# An antibody Fv against a mixed hydrophobic and charged surface

The site studied here presents two kinds of chemistry side by side: aromatic and aliphatic side chains, which gain from burial, and charged groups, which interact well with water. An antibody has to cover both with one set of loops. The target is a polymerase beta nucleotidyltransferase domain-containing protein from Aquificales, and the sequence may represent just one domain of it.

Target sequence: MRLYDFEKKALKRIFEDFDGEIYIFGSRLKNDKKGGDIDIILKPKKKLFLKDILKIQAKYFLLTDTNIDIIQYDENNPFIKEVMKNAKKLDLSSL

Starting antibody: VH: EVQLVESGGGLVQPGGSLRLSCAASGFTFSYRYMSWVRQAPGKGLEWVSVIKSDGTTNYADSVKGRFTISRHNSKNTLYLQMNSLRAEDTAVYYCARNGPLFGVWGQGTTVTVSS VL: DIVMTQSPSFLSASVGDRVTITCRASQGIIFFLAWYQQKPGKAPKLLIYAADDLFSGVPSRFSGSGSGTEFTLTISSLQPEDFATYYCQQANSSSPSTFGQGTKLEIK

Backbone model:
Amino acid sequence: MRLYDFEKKALKRIFEDFDGEIYIFGSRLKNDKKGGDIDIILKPKKKLFLKDILKIQAKYFLLTDTNIDIIQYDENNPFIKEVMKNAKKLDLSSL
Amino acid sequence: EVQLVESGGGLVQPGGSLRLSCAASGFTFSYRYMSWVRQAPGKGLEWVSVIKSDGTTNYADSVKGRFTISRHNSKNTLYLQMNSLRAEDTAVYYCARNGPLFGVWGQGTTVTVSS
Amino acid sequence: DIVMTQSPSFLSASVGDRVTITCRASQGIIFFLAWYQQKPGKAPKLLIYAADDLFSGVPSRFSGSGSGTEFTLTISSLQPEDFATYYCQQANSSSPSTFGQGTKLEIK
């Protein structure tokens, strides 16, 4: 999993009050690539509204000058079920 | 500790040129957007230009075509080439990290454009 | 460009007062708004980002609110060190960044 220090700090900040599980997927899991967008699946204990997700993405952009792509876990979504097979749980305390 | 130090300001005649530099330390310079912001005497803040980590740039309309922002990542240095200077370009010029959001600022360098 | 209009441009207040400064954007900017404090001869300091999030080390008496086109900075109990000029800034990635004209806060 490839994250720069400023990205780790930003992730800790934007999710500090988040209650649930956070997963990373996509290109940041591949060792042979550099950069790319951070792709996140959130599995919150309490369902988030779209405005909550948009605000988290805006905070990340304002802290890092880069975008973060966030989707909320949905067990009925075939795309999410497929990407979860290789997604890695993100532990904010270990960053 | 994160530091930004501007230099290259001075007195110049209208129509002249100056090159400002900003030396950065304490962070990975190549990963960050960098901006110039200016403040004319007794006036408010005016964003001037940004350079992204991939080298793409944007400019305020008031300076477009006259100013060029650039960076040298291995030297941790940001530049502003100012050409065709006008009296209204007189200001303190700040360099700042985090392009759209300015959490770290230098102390500024003064540019005076006067006959 | 997105024009940022602050009000008031000048404010006189006493220590302990609650102070409110507003900022209006000419177009919707969602949450892409920051607030800065500047003292004479010093570079600005970031106070609030994303309209309502306190930057690290900023006292809790500062707060921000708003979204879209109208935004507010509030100082709940004014302290002597809070007399300064305050700026809002839009930071929407789709347009050049712009600042409001500033609000000078002076001691009464």

All structures and outcomes here come from computational modelling, and none is measured. Antibody residues carry H: for the heavy chain or L: for the light chain, while target residues have no prefix. Numbering is sequential along each chain.

In the starting model, H:Y31 rests on Y4 and F6, H:R32 hydrogen-bonds to the backbone of L63, and H:Y33 lies against D65. H:L101, L:F32, L:Y49 and L:S93 together cover the helical stretch of A58, F61, L62 and L63. L:F31 leans on K55, and L:A50 on K59. L:D52 and L:D53 form salt bridges with K55 and K59 respectively, while L:Y49 and the backbone of L:L54 hydrogen-bond to R13. This design is the first lead, and each variant is built on and compared with the current lead.

## The heavy-chain loops and their light-chain neighbours

H:P100R + L:A91Y is predicted to bind more weakly than the starting design and is set aside. Originally, H:P100 in CDR-H3 grazes F61 and D65, and L:A91 in CDR-L3 grazes F61 and L62. The variant yields no reliable pose, so its contacts are unknown. A charge beside the hydrophobic patch or crowding by the tyrosine could be responsible.

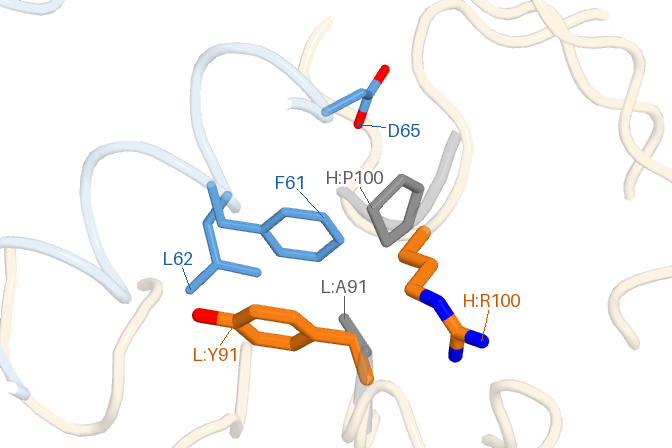
H:P100R + L:A91Y is laid onto the earlier pose near F61, L62 and D65, with old side chains in gray, new ones in orange and target residues in blue. Each close-up shows one of several predicted models, with close polar atoms joined by dashes; the description keeps to bonds found in a majority of the models.

H:R32M + H:Y33K + H:L101W underperforms in silico and is not kept. It replaces three contacting residues at once: the arginine bonded to the L63 backbone, the tyrosine against D65 and the leucine on L62. Lysine might seem a natural partner for D65, but the complex cannot be placed with confidence, and no single mutation can be blamed.

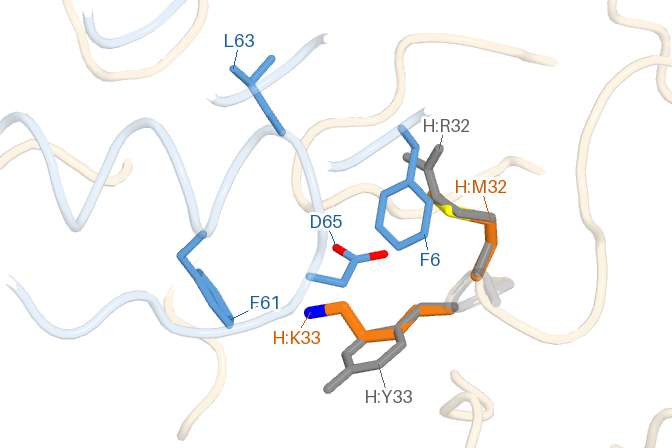
H:R32M and H:Y33K are superimposed on the earlier pose, with F6, F61, L63 and D65.

With H:Y33N + L:F55I, the antibody is predicted to bind more tightly, and this variant becomes the current lead. In CDR-H1, the tyrosine only lies against D65, whereas the asparagine hydrogen-bonds to it. A compact amide plausibly suits an exposed carboxylate better than a ring does. In CDR-L2, L:F55 has no stable contact and the isoleucine just reaches R13. H:P100 also settles on L62 and L:Y49 on R13, although H:R32 loses its bond to L63. The two mutations share the credit.

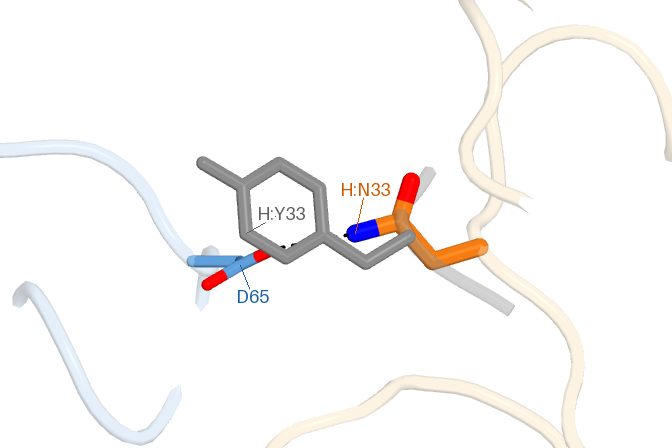
H:Y33N is shown with D65.

H:Y31T + L:S93P outperforms the current lead in silico and replaces it. By this stage H:Y31 only brushes F6, and the smaller threonine packs against Y4 instead. In CDR-L3, proline keeps the contact that serine makes with F61. Its nonpolar ring may be a better match for phenylalanine and may stiffen the loop, but its effect is not isolated.

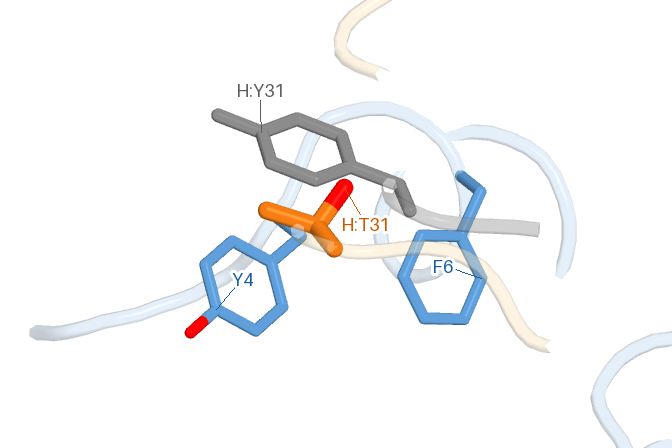
H:Y31T is shown beside Y4 and F6.

## CDR-L2 and the basic residues

L:D53M is predicted to bind more weakly, so the aspartate stays. In the current lead, L:D53 forms salt bridges with both R13 and K59 and also packs against K59. Methionine preserves only the packing. Nearby, L:Y49 loses contact with L62 and L:A50 with K59, which suggests that the charged pairing helps to seat this whole edge of the antibody.

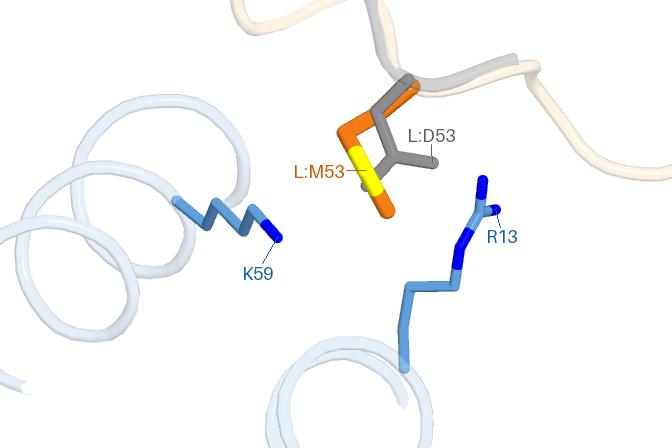
L:D53M is shown with R13 and K59.

The variant L:D53L underperforms in silico and is dropped. Leucine likewise touches K59 but forfeits both salt bridges and the same two neighbouring contacts. Two different hydrophobic side chains give the same result, so covering the lysine's aliphatic stem appears to be a poor substitute for pairing with the charges.

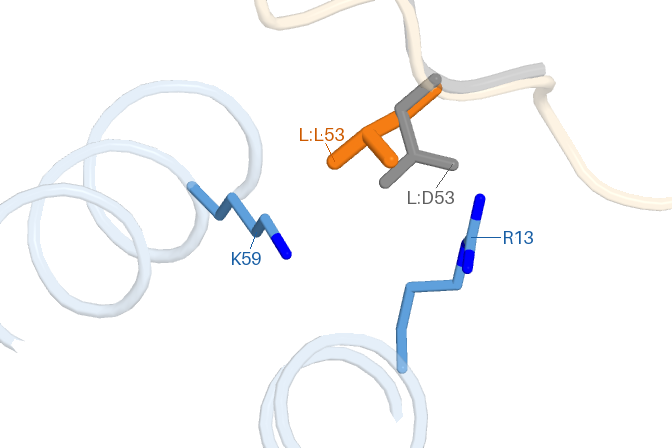
L:D53L is shown with R13 and K59.

For H:T31Y + L:D53E, the prediction is weaker binding, and the current lead stands. Glutamate retains both salt bridges and the packing on K59. L:Y49 gains a hydrogen bond to R13, but L:A50 loses K59. Meanwhile, the restored H:Y31 gives up the threonine's contact with Y4 for a marginal one with F6. Either the longer acid or the returning tyrosine could account for the decline.

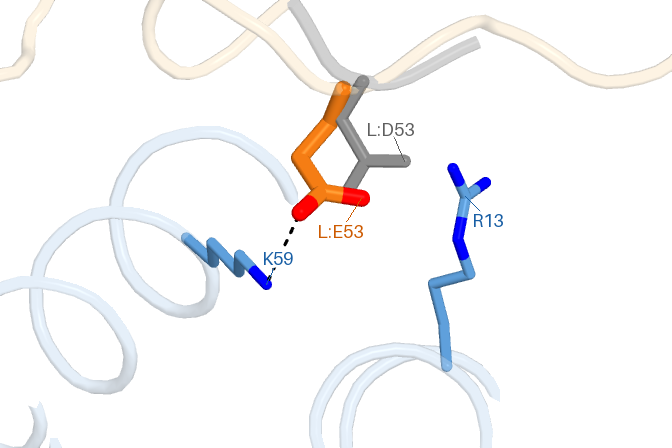
L:D53E is shown with R13 and K59.

L:L54D is predicted to bind more weakly and is not carried forward. This position hydrogen-bonds to R13 through its backbone both before and after the mutation, and the added carboxylate forms no salt bridge. The contacts do not explain the loss, but they show that an acid near an arginine does not necessarily pair with it.

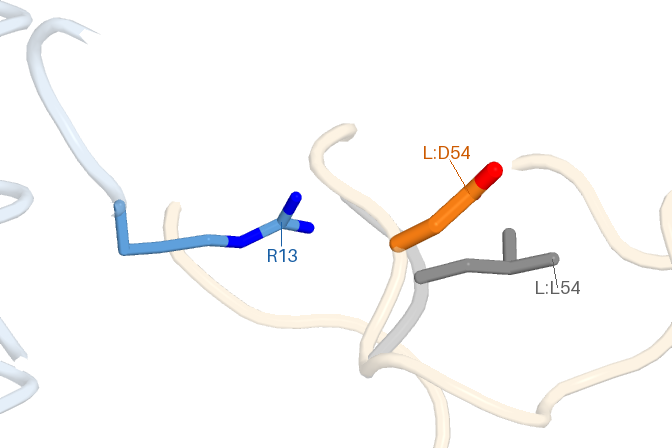
L:L54D is shown next to R13.

L:A50R underperforms by a wide margin in silico and is discarded. The alanine fits directly against K59, whereas the arginine variant has no dependable pose. A long cation here would probably both crowd the helix and be repelled by its lysines.

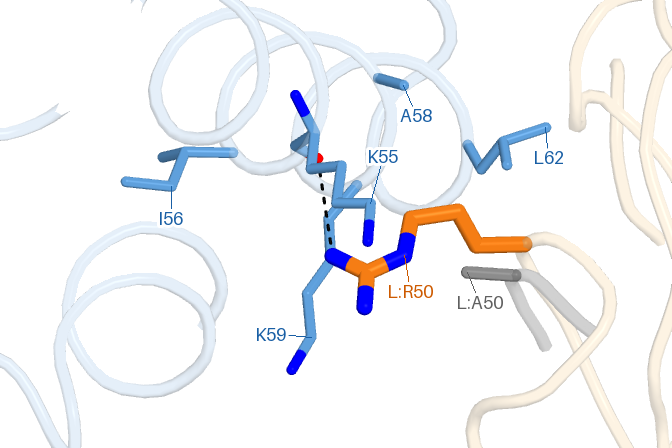
L:A50R is laid onto the earlier pose, facing K55, I56, A58, K59 and L62.

## The loops around F61, L62 and D65

H:T31K + H:N98G + H:P100Y is predicted to bind more tightly and becomes the current lead. Where threonine packs against Y4 alone, lysine reaches both Y4 and F6, presumably using its long methylene chain. Tyrosine at H:100 packs on F61 only, in place of a proline that touches F61, L62 and D65. Position H:98 remains at the fringe of D65.

Around these mutations, the backbone of H:G99 gains a hydrogen bond to D65, H:N33 packs against D65, and H:R32 recovers its bond to the L63 backbone. Adding a glycine and removing a proline may let CDR-H3 adjust to the target, though the gain belongs to the three mutations as a set.

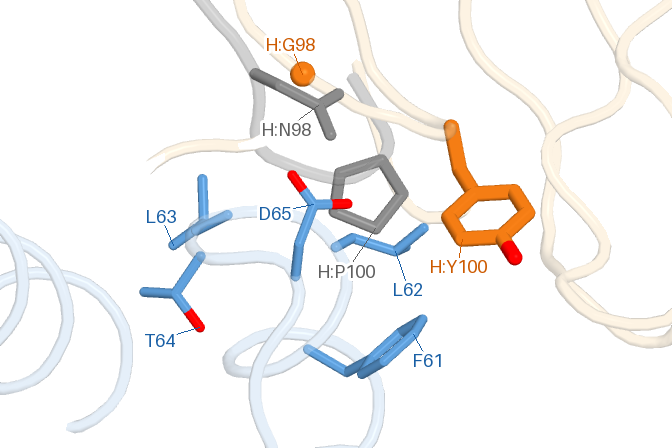
H:P100Y and H:N98G are shown with F61, L62, L63, T64 and D65.

The single mutation L:A91N outperforms the current lead in silico and is retained. Alanine and asparagine both make only glancing contact with L62, and no new interaction with the target appears. The contacts therefore leave this improvement unexplained.

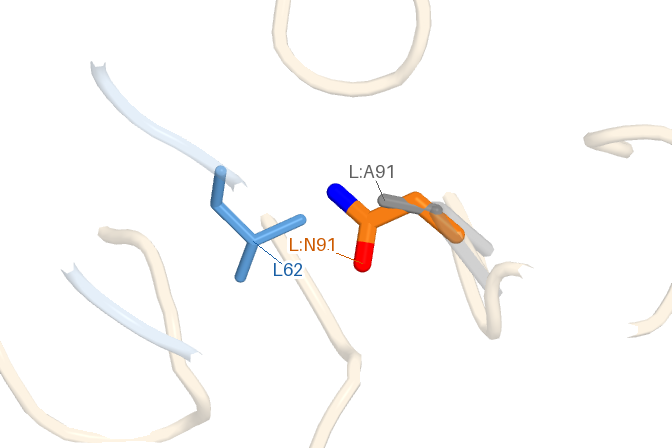
L:A91N is shown near L62.

H:L101N is predicted to bind more weakly, and the leucine is kept. Asparagine still packs against L62 and adds a hydrogen bond to its backbone, while H:Y100 also gains contact with L62. The likely explanation is that burying a polar amide costs more than the new bond returns, whereas leucine against leucine carries no such penalty.

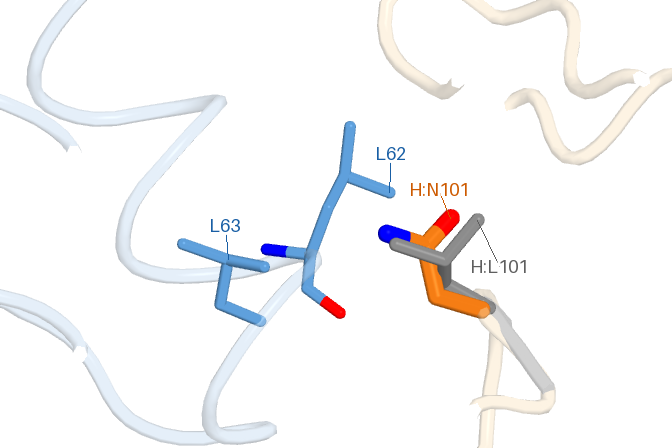
H:L101N is shown with L62 and L63.

The combination H:R32M + H:L101S + L:L54S underperforms in silico and is set aside. Methionine keeps the arginine's packing on F6 but loses its bond to the L63 backbone. Serine at H:101 trades packing on L62 for a hydrogen bond to that residue's backbone, and L:S54 preserves the backbone bond to R13. New contacts from H:N33 and H:Y100 to D65, and from L:Y49 to R13, do not compensate. The result fits a preference for a hydrophobic H:101 without isolating it.

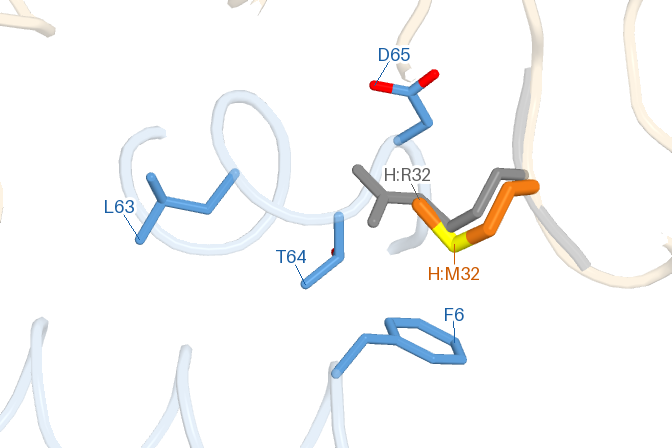
H:R32M is shown with F6, L63, T64 and D65.

L:N91Y + L:P93F is predicted to bind much more weakly and is dropped. Phenylalanine packs on F61 as proline does, but the tyrosine loses even the slight contact with L62, and the whole pose shifts. H:R32 leaves F6 and engages the L62 backbone, T64 and D65, forming a salt bridge with the last. H:K31 loses Y4, and H:G99 loses its bond to D65. Two added rings may be more than CDR-L3 can accommodate in the original orientation.

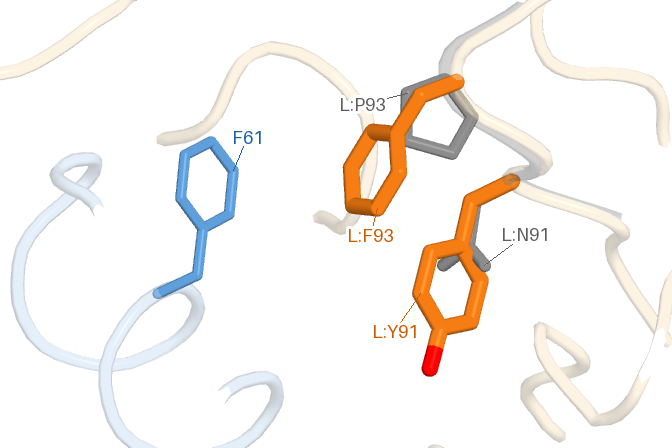
L:P93F and L:N91Y are shown near F61, with the earlier antibody laid onto the new pose.

H:G98T + H:L101G strongly underperforms in silico, leaving the current lead in place. Threonine, like glycine, only skims D65, while removing the leucine side chain leaves H:101 without a stable target contact. The H:G99 bond to D65 and the H:Y100 packing on F61 also disappear. Hydrogen bonds form from H:N33 to D65, from L:Y49 to R13 and between the backbones of H:Y100 and L62, but they apparently cannot make up for the lost interactions.

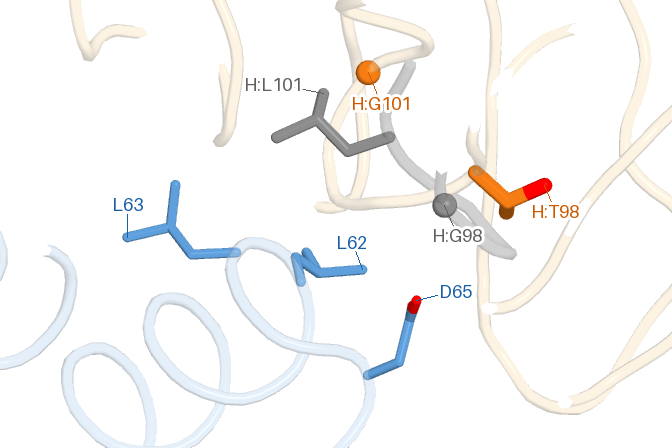
H:L101G and H:G98T are shown with L62, L63 and D65.

## The assembled interface

The best design overall is the lead established by L:A91N. Relative to the start, it carries H:Y31K + H:Y33N + H:N98G + H:P100Y + L:F55I + L:A91N + L:S93P. It is predicted to bind much more tightly, and its interface is modelled with confidence.

Final antibody: VH: EVQLVESGGGLVQPGGSLRLSCAASGFTFSKRNMSWVRQAPGKGLEWVSVIKSDGTTNYADSVKGRFTISRHNSKNTLYLQMNSLRAEDTAVYYCARGGYLFGVWGQGTTVTVSS VL: DIVMTQSPSFLSASVGDRVTITCRASQGIIFFLAWYQQKPGKAPKLLIYAADDLISGVPSRFSGSGSGTEFTLTISSLQPEDFATYYCQQNNPSSPSTFGQGTKLEIK

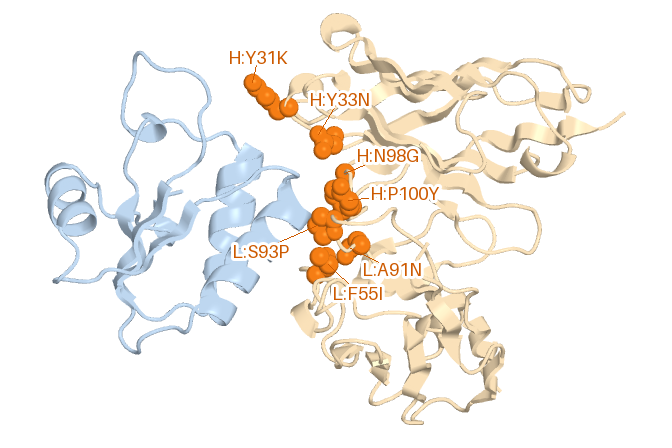
The final complex shows the target in pale blue, the antibody in pale orange and side chains that differ from the start as orange spheres.

## What the site asks of a binder

The predictions favor hydrophobic cover over A58, F61, L62 and L63, supplied by H:Y100, H:L101, L:F31, L:F32, L:Y49 and L:P93. Leucine is preferred at H:101, even over a polar residue that adds a hydrogen bond. On the basic flank, the models favor aspartate at L:53 to bridge R13 and K59, with a small residue at L:50. L:D52 pairs with K55 in the final model, but it is never varied.

On the heavy-chain side, the favored combination places the long side chains of H:K31 and H:R32 on the aromatic patch of Y4 and F6, with the arginine also bonded to the L63 backbone. D65 is met by the small amide of H:N33 and the backbone of H:G99, in a loop with glycine at H:98. Asparagine is favored at L:91, for reasons the contacts do not reveal.

The predictions argue against a hydrophobic residue at L:53, arginine at L:50, aspartate at L:54 and a polar or absent side chain at H:101. Tyrosine at L:91 also warrants caution: both variants containing it underperform in silico, although each includes a second mutation.